# Side-chain substitutions in a minibinder against a Sphingomonas VapC toxin

The starting design was a 65-residue helical minibinder, modelled with two helices lying against its target, a VapC family toxin from a Sphingomonas type II toxin-antitoxin system.

Target sequence: MILLDTNVVVWAGLDDPRLGGSARRLIDHAAGGQGLGMASITPWEMAMLVSKNRLTLGRPVVDWVRAFLARPGVEFVPLTPEIGMDAGSLPSTIHGDPSDRIIIATSRALGCPVLTGDGLILRYAQAGLLSAIDARR

Starting design: QEEEQAERLWDFIEELLEKMEEDGPKDDIRELEPDLLQMADAAYQRDKNRERYERFRERVERAIQ

Computed backbone of the complex, before any changes:
Amino acid sequence: MILLDTNVVVWAGLDDPRLGGSARRLIDHAAGGQGLGMASITPWEMAMLVSKNRLTLGRPVVDWVRAFLARPGVEFVPLTPEIGMDAGSLPSTIHGDPSDRIIIATSRALGCPVLTGDGLILRYAQAGLLSAIDARR
Amino acid sequence: QEEEQAERLWDFIEELLEKMEEDGPKDDIRELEPDLLQMADAAYQRDKNRERYERFRERVERAIQ
């Protein structure tokens, strides 16, 4: 499985050119194979961004997320107590954003890479905290 | 725990490569080579399995020839 961060979910669902060509190929192969993960924090993050007019989807966020989860190879990854506790216990060198901490902890719990365009998450991966792939490549 | 995380990452990249070798275009393997090797490096850092790491690198190299 490859875990998609929130921006990658949005870029893939909207066919946004910010999603790089290598990332698109990786998504296509993973969808036909071991699958794509949507973390439980992503629907919350998207709903929050829509409510604040920072994200426009062209339809209700509930319908949009359901449609994304119905795509071949896409699985919802629930927030477990273990993931929540790991996210809260990440080293102080990890910035305090709860969404990023939940994504990192979910990736660690599953032992799967994160596909992300977030420079901070990519730097944490270089430091060995998780495995991450640059979504903009 | 580290070894379990490494095993899942190995399973992912080894299956991904196998599927691309069977029916995928070689251009996809060439395009994804940096990502495959980065994930292999991450798995190696967790389990220190040098033999599996070297075998995977050789398999990627052969696949793009």

On binder helix 1, Phe12 sat among target Met1, Ile2, Ala30, Gln34 and Pro113, while binder Gln5 and Arg8 hydrogen-bonded to the target's backbone. Helix 2 ran from target Ser22 and Arg25 across to the strand carrying Ile133. Every structure and binding outcome here came from computation, not experiment.

Each variant was built on and compared with the best design up to that point, called the template. Substituted residues always belong to the binder.

## Leu9 to Glu, Phe12 to Ile and Leu32 to Asp

Leu9 had touched target Pro113, Phe12 the pocket around target Ile2, and Leu32 target Ser22, Arg25 and Leu26. With Glu, Ile and Asp in their places, the variant was predicted to bind far worse than the template, which stayed.

No reliable pose emerged. Putting two acids against partly nonpolar surface was a plausible cause, though their effects could not be separated from the loss of the ring.

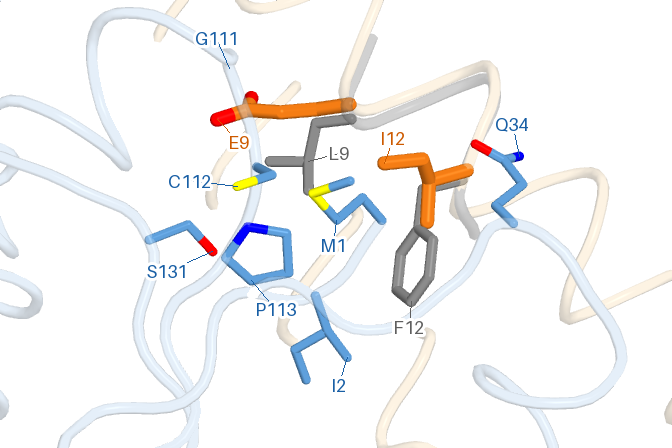
Phe12 to Ile and Leu9 to Glu near target Ile2 and Pro113, with old side chains gray, new ones orange and target residues blue. The close-ups each come from a single predicted structure, whose polar contacts are dashed; the description keeps to bonds found in a majority of the models.

## Gln38 to Glu

Gln38, which had hydrogen-bonded to the backbone of target Ala132, became Glu. The predicted consequence was strengthened binding, and this variant became the template.

Glu38 lay against target Ile133 without that hydrogen bond. The contacts alone did not explain the gain.

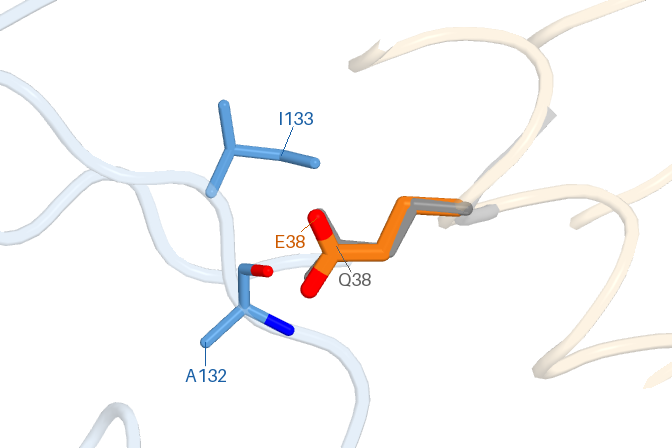
Gln38 to Glu beside target Ala132 and Ile133.

## Ala42 to Tyr

Ala42 had rested on target Ser131. Relative to the template, Tyr here made an equivalent predicted binder, and it was not kept.

The ring added target Leu130, but binder Glu31 lost its packing against target Ser22, and binder Pro34 left target Arg137. These changes may have cancelled out.

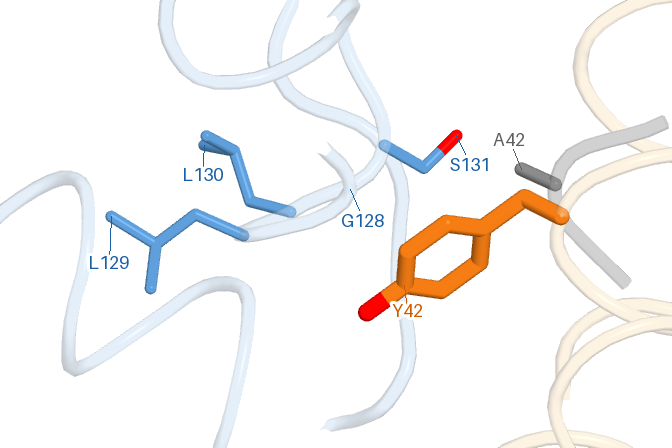
Ala42 to Tyr beside target Leu130 and Ser131.

## Arg8 to Tyr

Arg8 had hydrogen-bonded to the backbone of target Ala109 and Leu110 and lain against Leu110 and Gly111. Checked in silico, the substitution to Tyr looked like a large downgrade and was dropped.

The binder could not be placed with confidence. Arginine's flexible arm can donate hydrogen bonds to the exposed carbonyls at a helix end, which a rigid phenol probably could not reproduce.

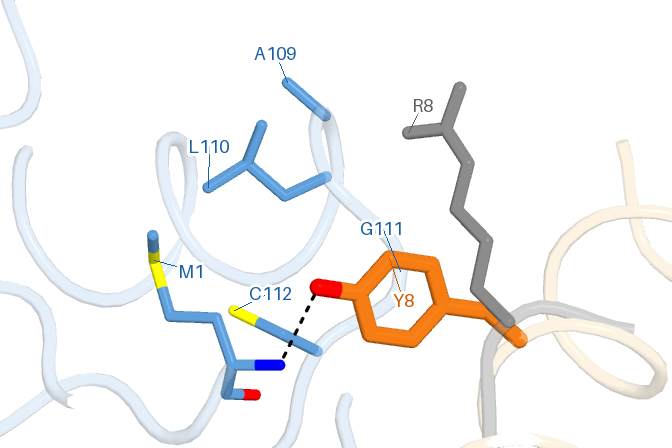
Arg8 to Tyr near target Ala109, Leu110 and Gly111.

## Phe12 to Met, Met20 to Tyr and Met39 to Phe

Phe12 had filled its pocket, Met20 had touched target His29, and Met39 had bridged target Pro113 and Ile133. In simulations of the complex, the variant with Met12, Tyr20 and Phe39 was predicted to bind far less favorably than the template and was discarded.

Its pose was uncertain. A poorer fit at position 12 or crowding at 39 could have been responsible.

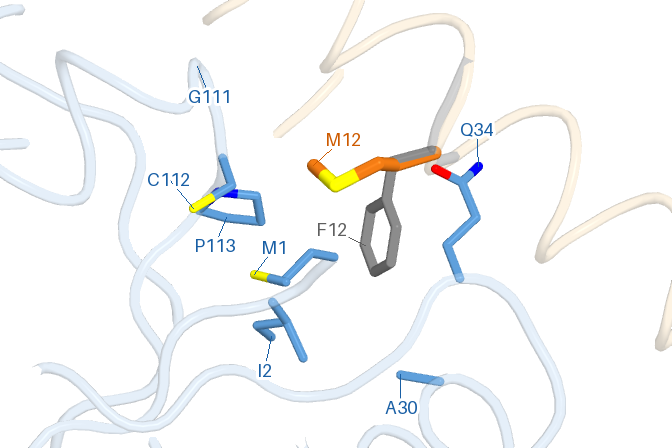
Phe12 to Met among target Met1, Ile2, Ala30 and Pro113.

## Gln5 to Tyr, Phe12 to Tyr and Glu31 to Phe

Gln5 had hydrogen-bonded to the backbone of target Arg108, and Glu31 to target Ser22, while Phe12 occupied its pocket. Against the combination of Tyr5, Tyr12 and Phe31, the template remained by far the better predicted binder.

No dependable complex formed in the model. Two polar side chains had become aromatic and the pocket residue had gained a hydroxyl, any of which might have been costly.

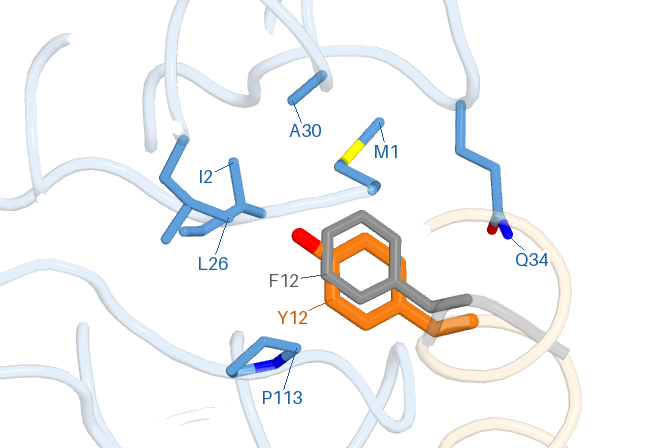
Phe12 to Tyr among target Ile2, Leu26, Ala30 and Pro113.

## Met20 to Tyr

Met20, which had leaned on target His29, was changed to Tyr alone. The computed consequence was preserved binding, and the template stayed.

Tyr20 met target Arg25. Binder Phe12 gained contact with target His29, while helix 1 lost hydrogen bonds to target Arg108 and Ala109, in an apparently even trade. This suggested that Tyr20 alone had not caused the earlier decline with Met12 and Phe39.

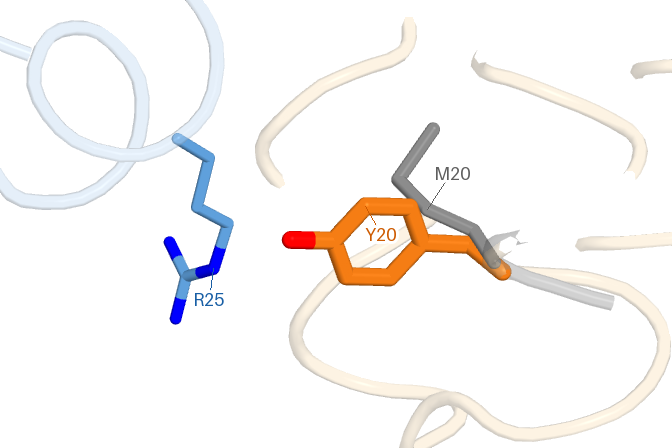
Met20 to Tyr beside target Arg25.

## Leu9 to Phe

Leu9 had fitted against target Pro113 and Ser131. Relative to the template, Phe here made a much poorer predicted binder and was rejected.

The model found no trustworthy placement. Both residues are hydrophobic, so the likely problem was shape, with the ring too bulky for the space.

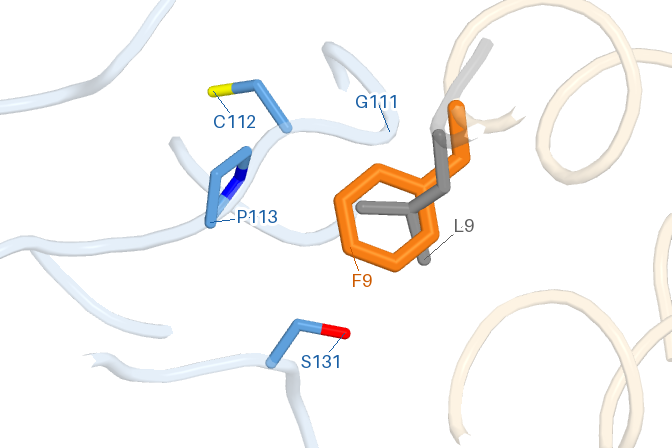
Leu9 to Phe near target Gly111, Cys112, Pro113 and Ser131.

## Lys19 to Arg

Lys19 had hydrogen-bonded to the backbone of target Gly32. Checked in silico, the change to Arg looked like an upgrade, and it joined Glu38 in the template.

Arg19 kept the bond and also lay against target Gly32 and Gly33. Its flat guanidinium group probably covered this exposed backbone better than lysine's small amine.

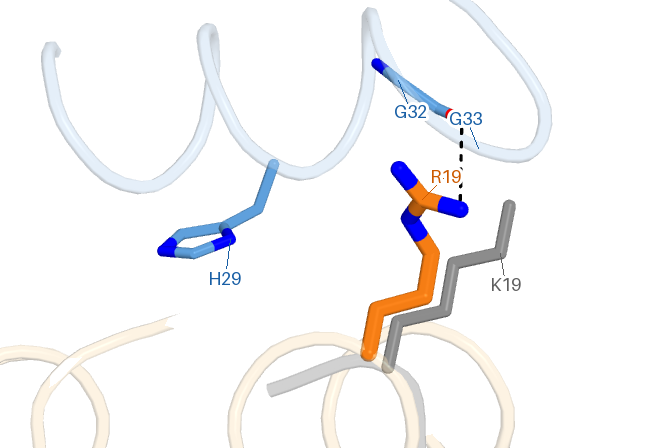
Lys19 to Arg beside target His29, Gly32 and Gly33.

## Glu15 to Leu, Asp27 to Pro and Asp28 to Tyr

Glu15 had hydrogen-bonded to target Gln34, and the Asp27 backbone to target Arg25. Asp28 had formed a salt bridge with target Arg25 and a hydrogen bond to His29. In simulations, the variant with Leu15, Pro27 and Tyr28 had far less favorable computed binding than the template and was set aside.

Leu15 touched target Gly33 and Gln34, Pro27 made no lasting contact, and Tyr28 spread over target Ser22, Arg25, Leu26 and His29, still bonding to the histidine. The added packing apparently did not repay the lost salt bridge and hydrogen bonds, and proline may also have disturbed helix 2.

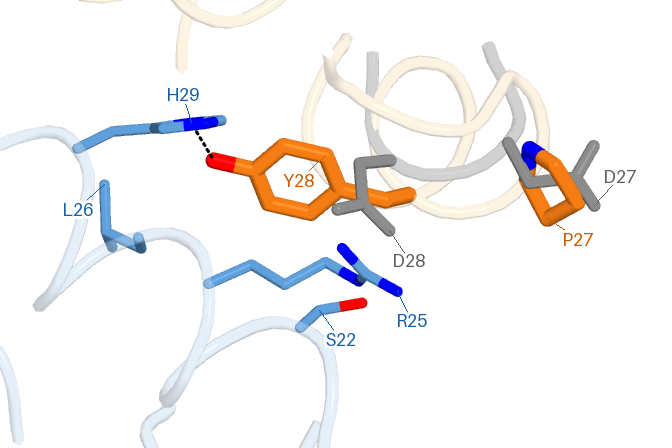
Asp28 to Tyr and Asp27 to Pro near target Ser22, Arg25 and His29.

## Phe12 to Asp, Glu15 to Val and Asp35 to Ser

Phe12 had held the pocket, Glu15 had bonded to target Gln34, and Asp35 had formed a salt bridge with target Arg137. With Asp12, Val15 and Ser35 introduced, predicted binding fell far short of the template, which was retained.

No credible pose was found. A charge in a largely nonpolar pocket and the removal of two polar links were all plausible penalties.

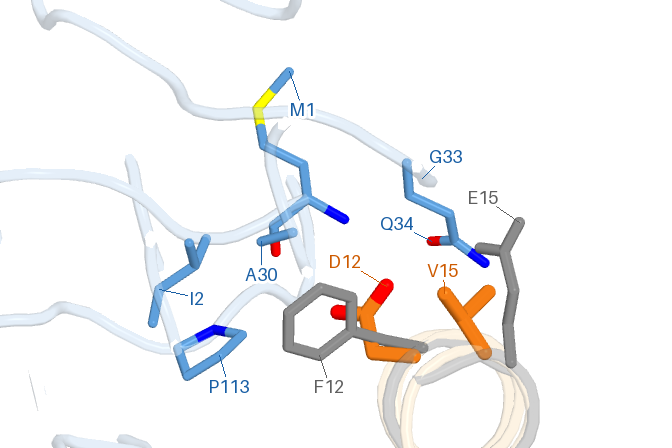
Phe12 to Asp and Glu15 to Val near target Ile2, Gly33 and Gln34.

## Ala42 to Tyr

In the template now carrying Arg19, Ala42 only grazed target Ser131. The modelled consequence of changing it to Tyr was essentially unchanged binding, so Ala stayed.

Tyr42 reached target Leu130 and Ser131, binder Leu16 met target Leu26, and binder Glu31 formed a salt bridge with target Arg25. Why these additions brought no gain was unclear.

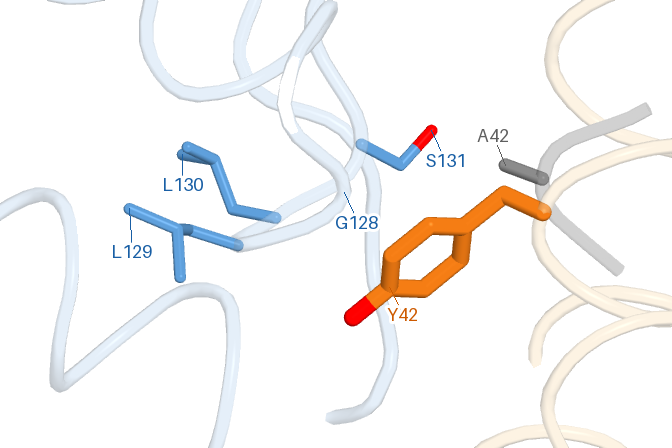
Ala42 to Tyr alongside target Gly128 through Ser131.

## Phe12 to Leu, Glu31 to Arg and Glu38 to Asp

Phe12 had sat in its pocket, Glu31 had contacted target Ser22, Arg25 and Arg137, and Glu38 had brushed target Ala132 and Ile133. Relative to the template, Leu12, Arg31 and Asp38 made a far poorer predicted binder and were not adopted.

The binder moved to a different pose, with Leu12 on target Gly84, Ala87, Gly88 and Pro98, Asp38 on target Pro81, and Arg31 just reaching target Pro43 and Val62. Looser pocket packing and repulsion between arginines may have disfavored the original site.

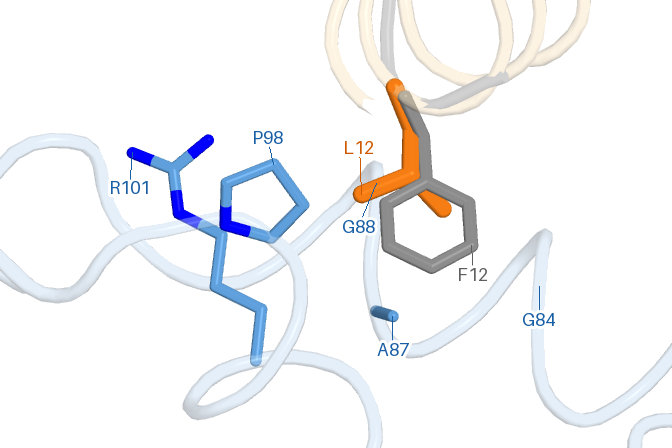
Phe12 to Leu with target Gly84, Ala87, Gly88 and Pro98.

## Asp35 to Trp

Asp35 had touched target Ile133 and paired with target Arg137. Checked in silico, Trp here looked like a severe downgrade and went no further.

The pose could not be established. The substitution removed the arginine's charge partner and probably also crowded the interface.

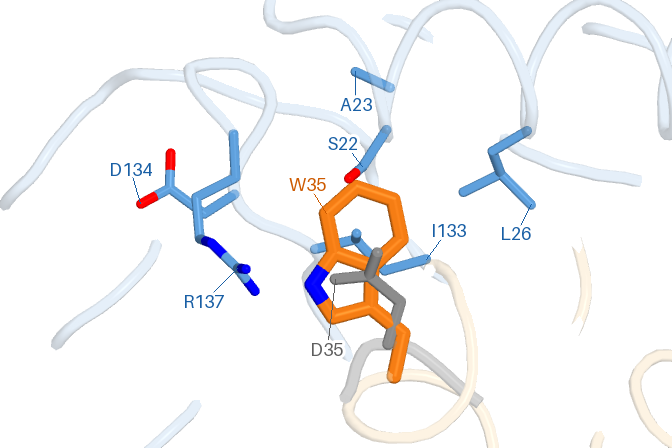
Asp35 to Trp near target Leu26, Ile133 and Arg137.

## Leu32 to Phe, Met39 to Val and Ala42 to Tyr

Leu32 had contacted target Ser22, Arg25 and Leu26, Met39 had spanned target Pro113 and Ile133, and Ala42 had scarcely reached target Ser131. In simulations, the variant with Phe32, Val39 and Tyr42 was predicted to bind more favorably than the template and replaced it.

Phe32 linked target Ser22, Ala23 and Leu26 to Ile133 and Arg137. Val39 kept only target Ile133, and Tyr42 covered target Gly128, Leu130 and Ser131. Binder Leu9 shifted from target Pro113 to Gly111 and Cys112. A smaller residue between two rings may have let helix 2 settle better, but the gain could be credited only to the set.

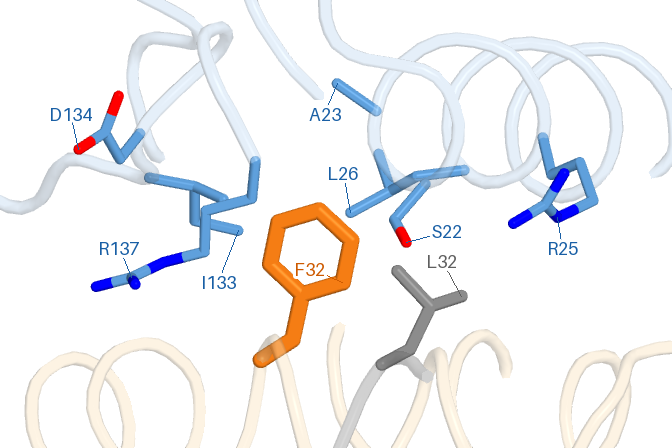
Leu32 to Phe among target Ser22, Ala23, Leu26, Ile133 and Arg137.

## Tyr42 to Ser

Tyr42, lying across target Gly128, Leu130 and Ser131, was shortened to Ser. The template was predicted to remain much the better binder, so Tyr stayed.

Ser42 touched only target Ser131, and binder Phe12 lost target Ala30. Since Ala had matched Tyr earlier, the ring may have become important only alongside Phe32 and Val39. Serine's weaker preference for helices could also have contributed.

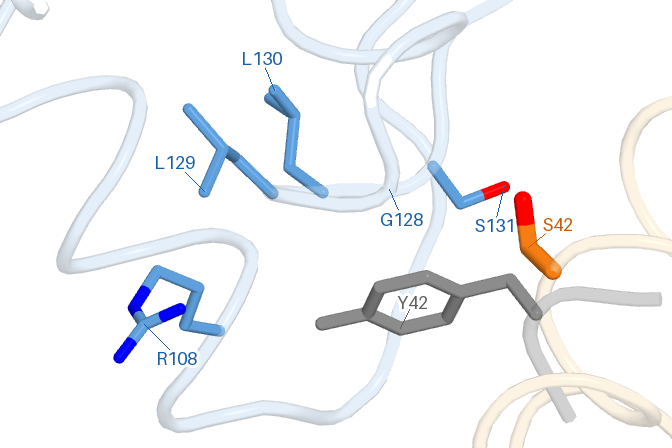
Tyr42 to Ser beside target Gly128, Leu130 and Ser131.

## The final design and the target's preferences

The best design carried Lys19 to Arg, Leu32 to Phe, Gln38 to Glu, Met39 to Val and Ala42 to Tyr. It was predicted to bind far better than the start, with a confidently modelled interface.

Final design: QEEEQAERLWDFIEELLERMEEDGPKDDIREFEPDLLEVADYAYQRDKNRERYERFRERVERAIQ

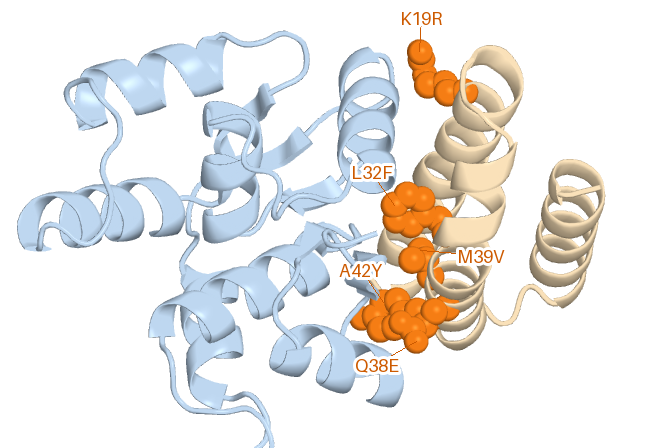
The final complex, with the target pale blue, the binder pale orange and side chains that differ from the start as orange spheres.

On binder helix 1, the predictions favored Arg at positions 8 and 19, both hydrogen-bonding to target backbone, and Leu over Phe at 9. Phe12 appeared to anchor the pocket around target Ile2, although it was only ever replaced along with other residues. Position 20 accepted Met or Tyr.

On helix 2, they favored Glu over Gln at 38, and the combination of aromatic residues at 32 and 42 with a compact Val at 39. The favored designs also kept acids at 28, 31 and 35, facing target Arg25 and Arg137, though only position 35 was tested alone.

The predictions argued against aromatic bulk at binder positions 8, 9 and 35, and against shrinking Tyr42 to Ser. More tentatively, they disfavored putting acids at the nonpolar positions 9, 12 and 32, or trading salt bridges for extra packing.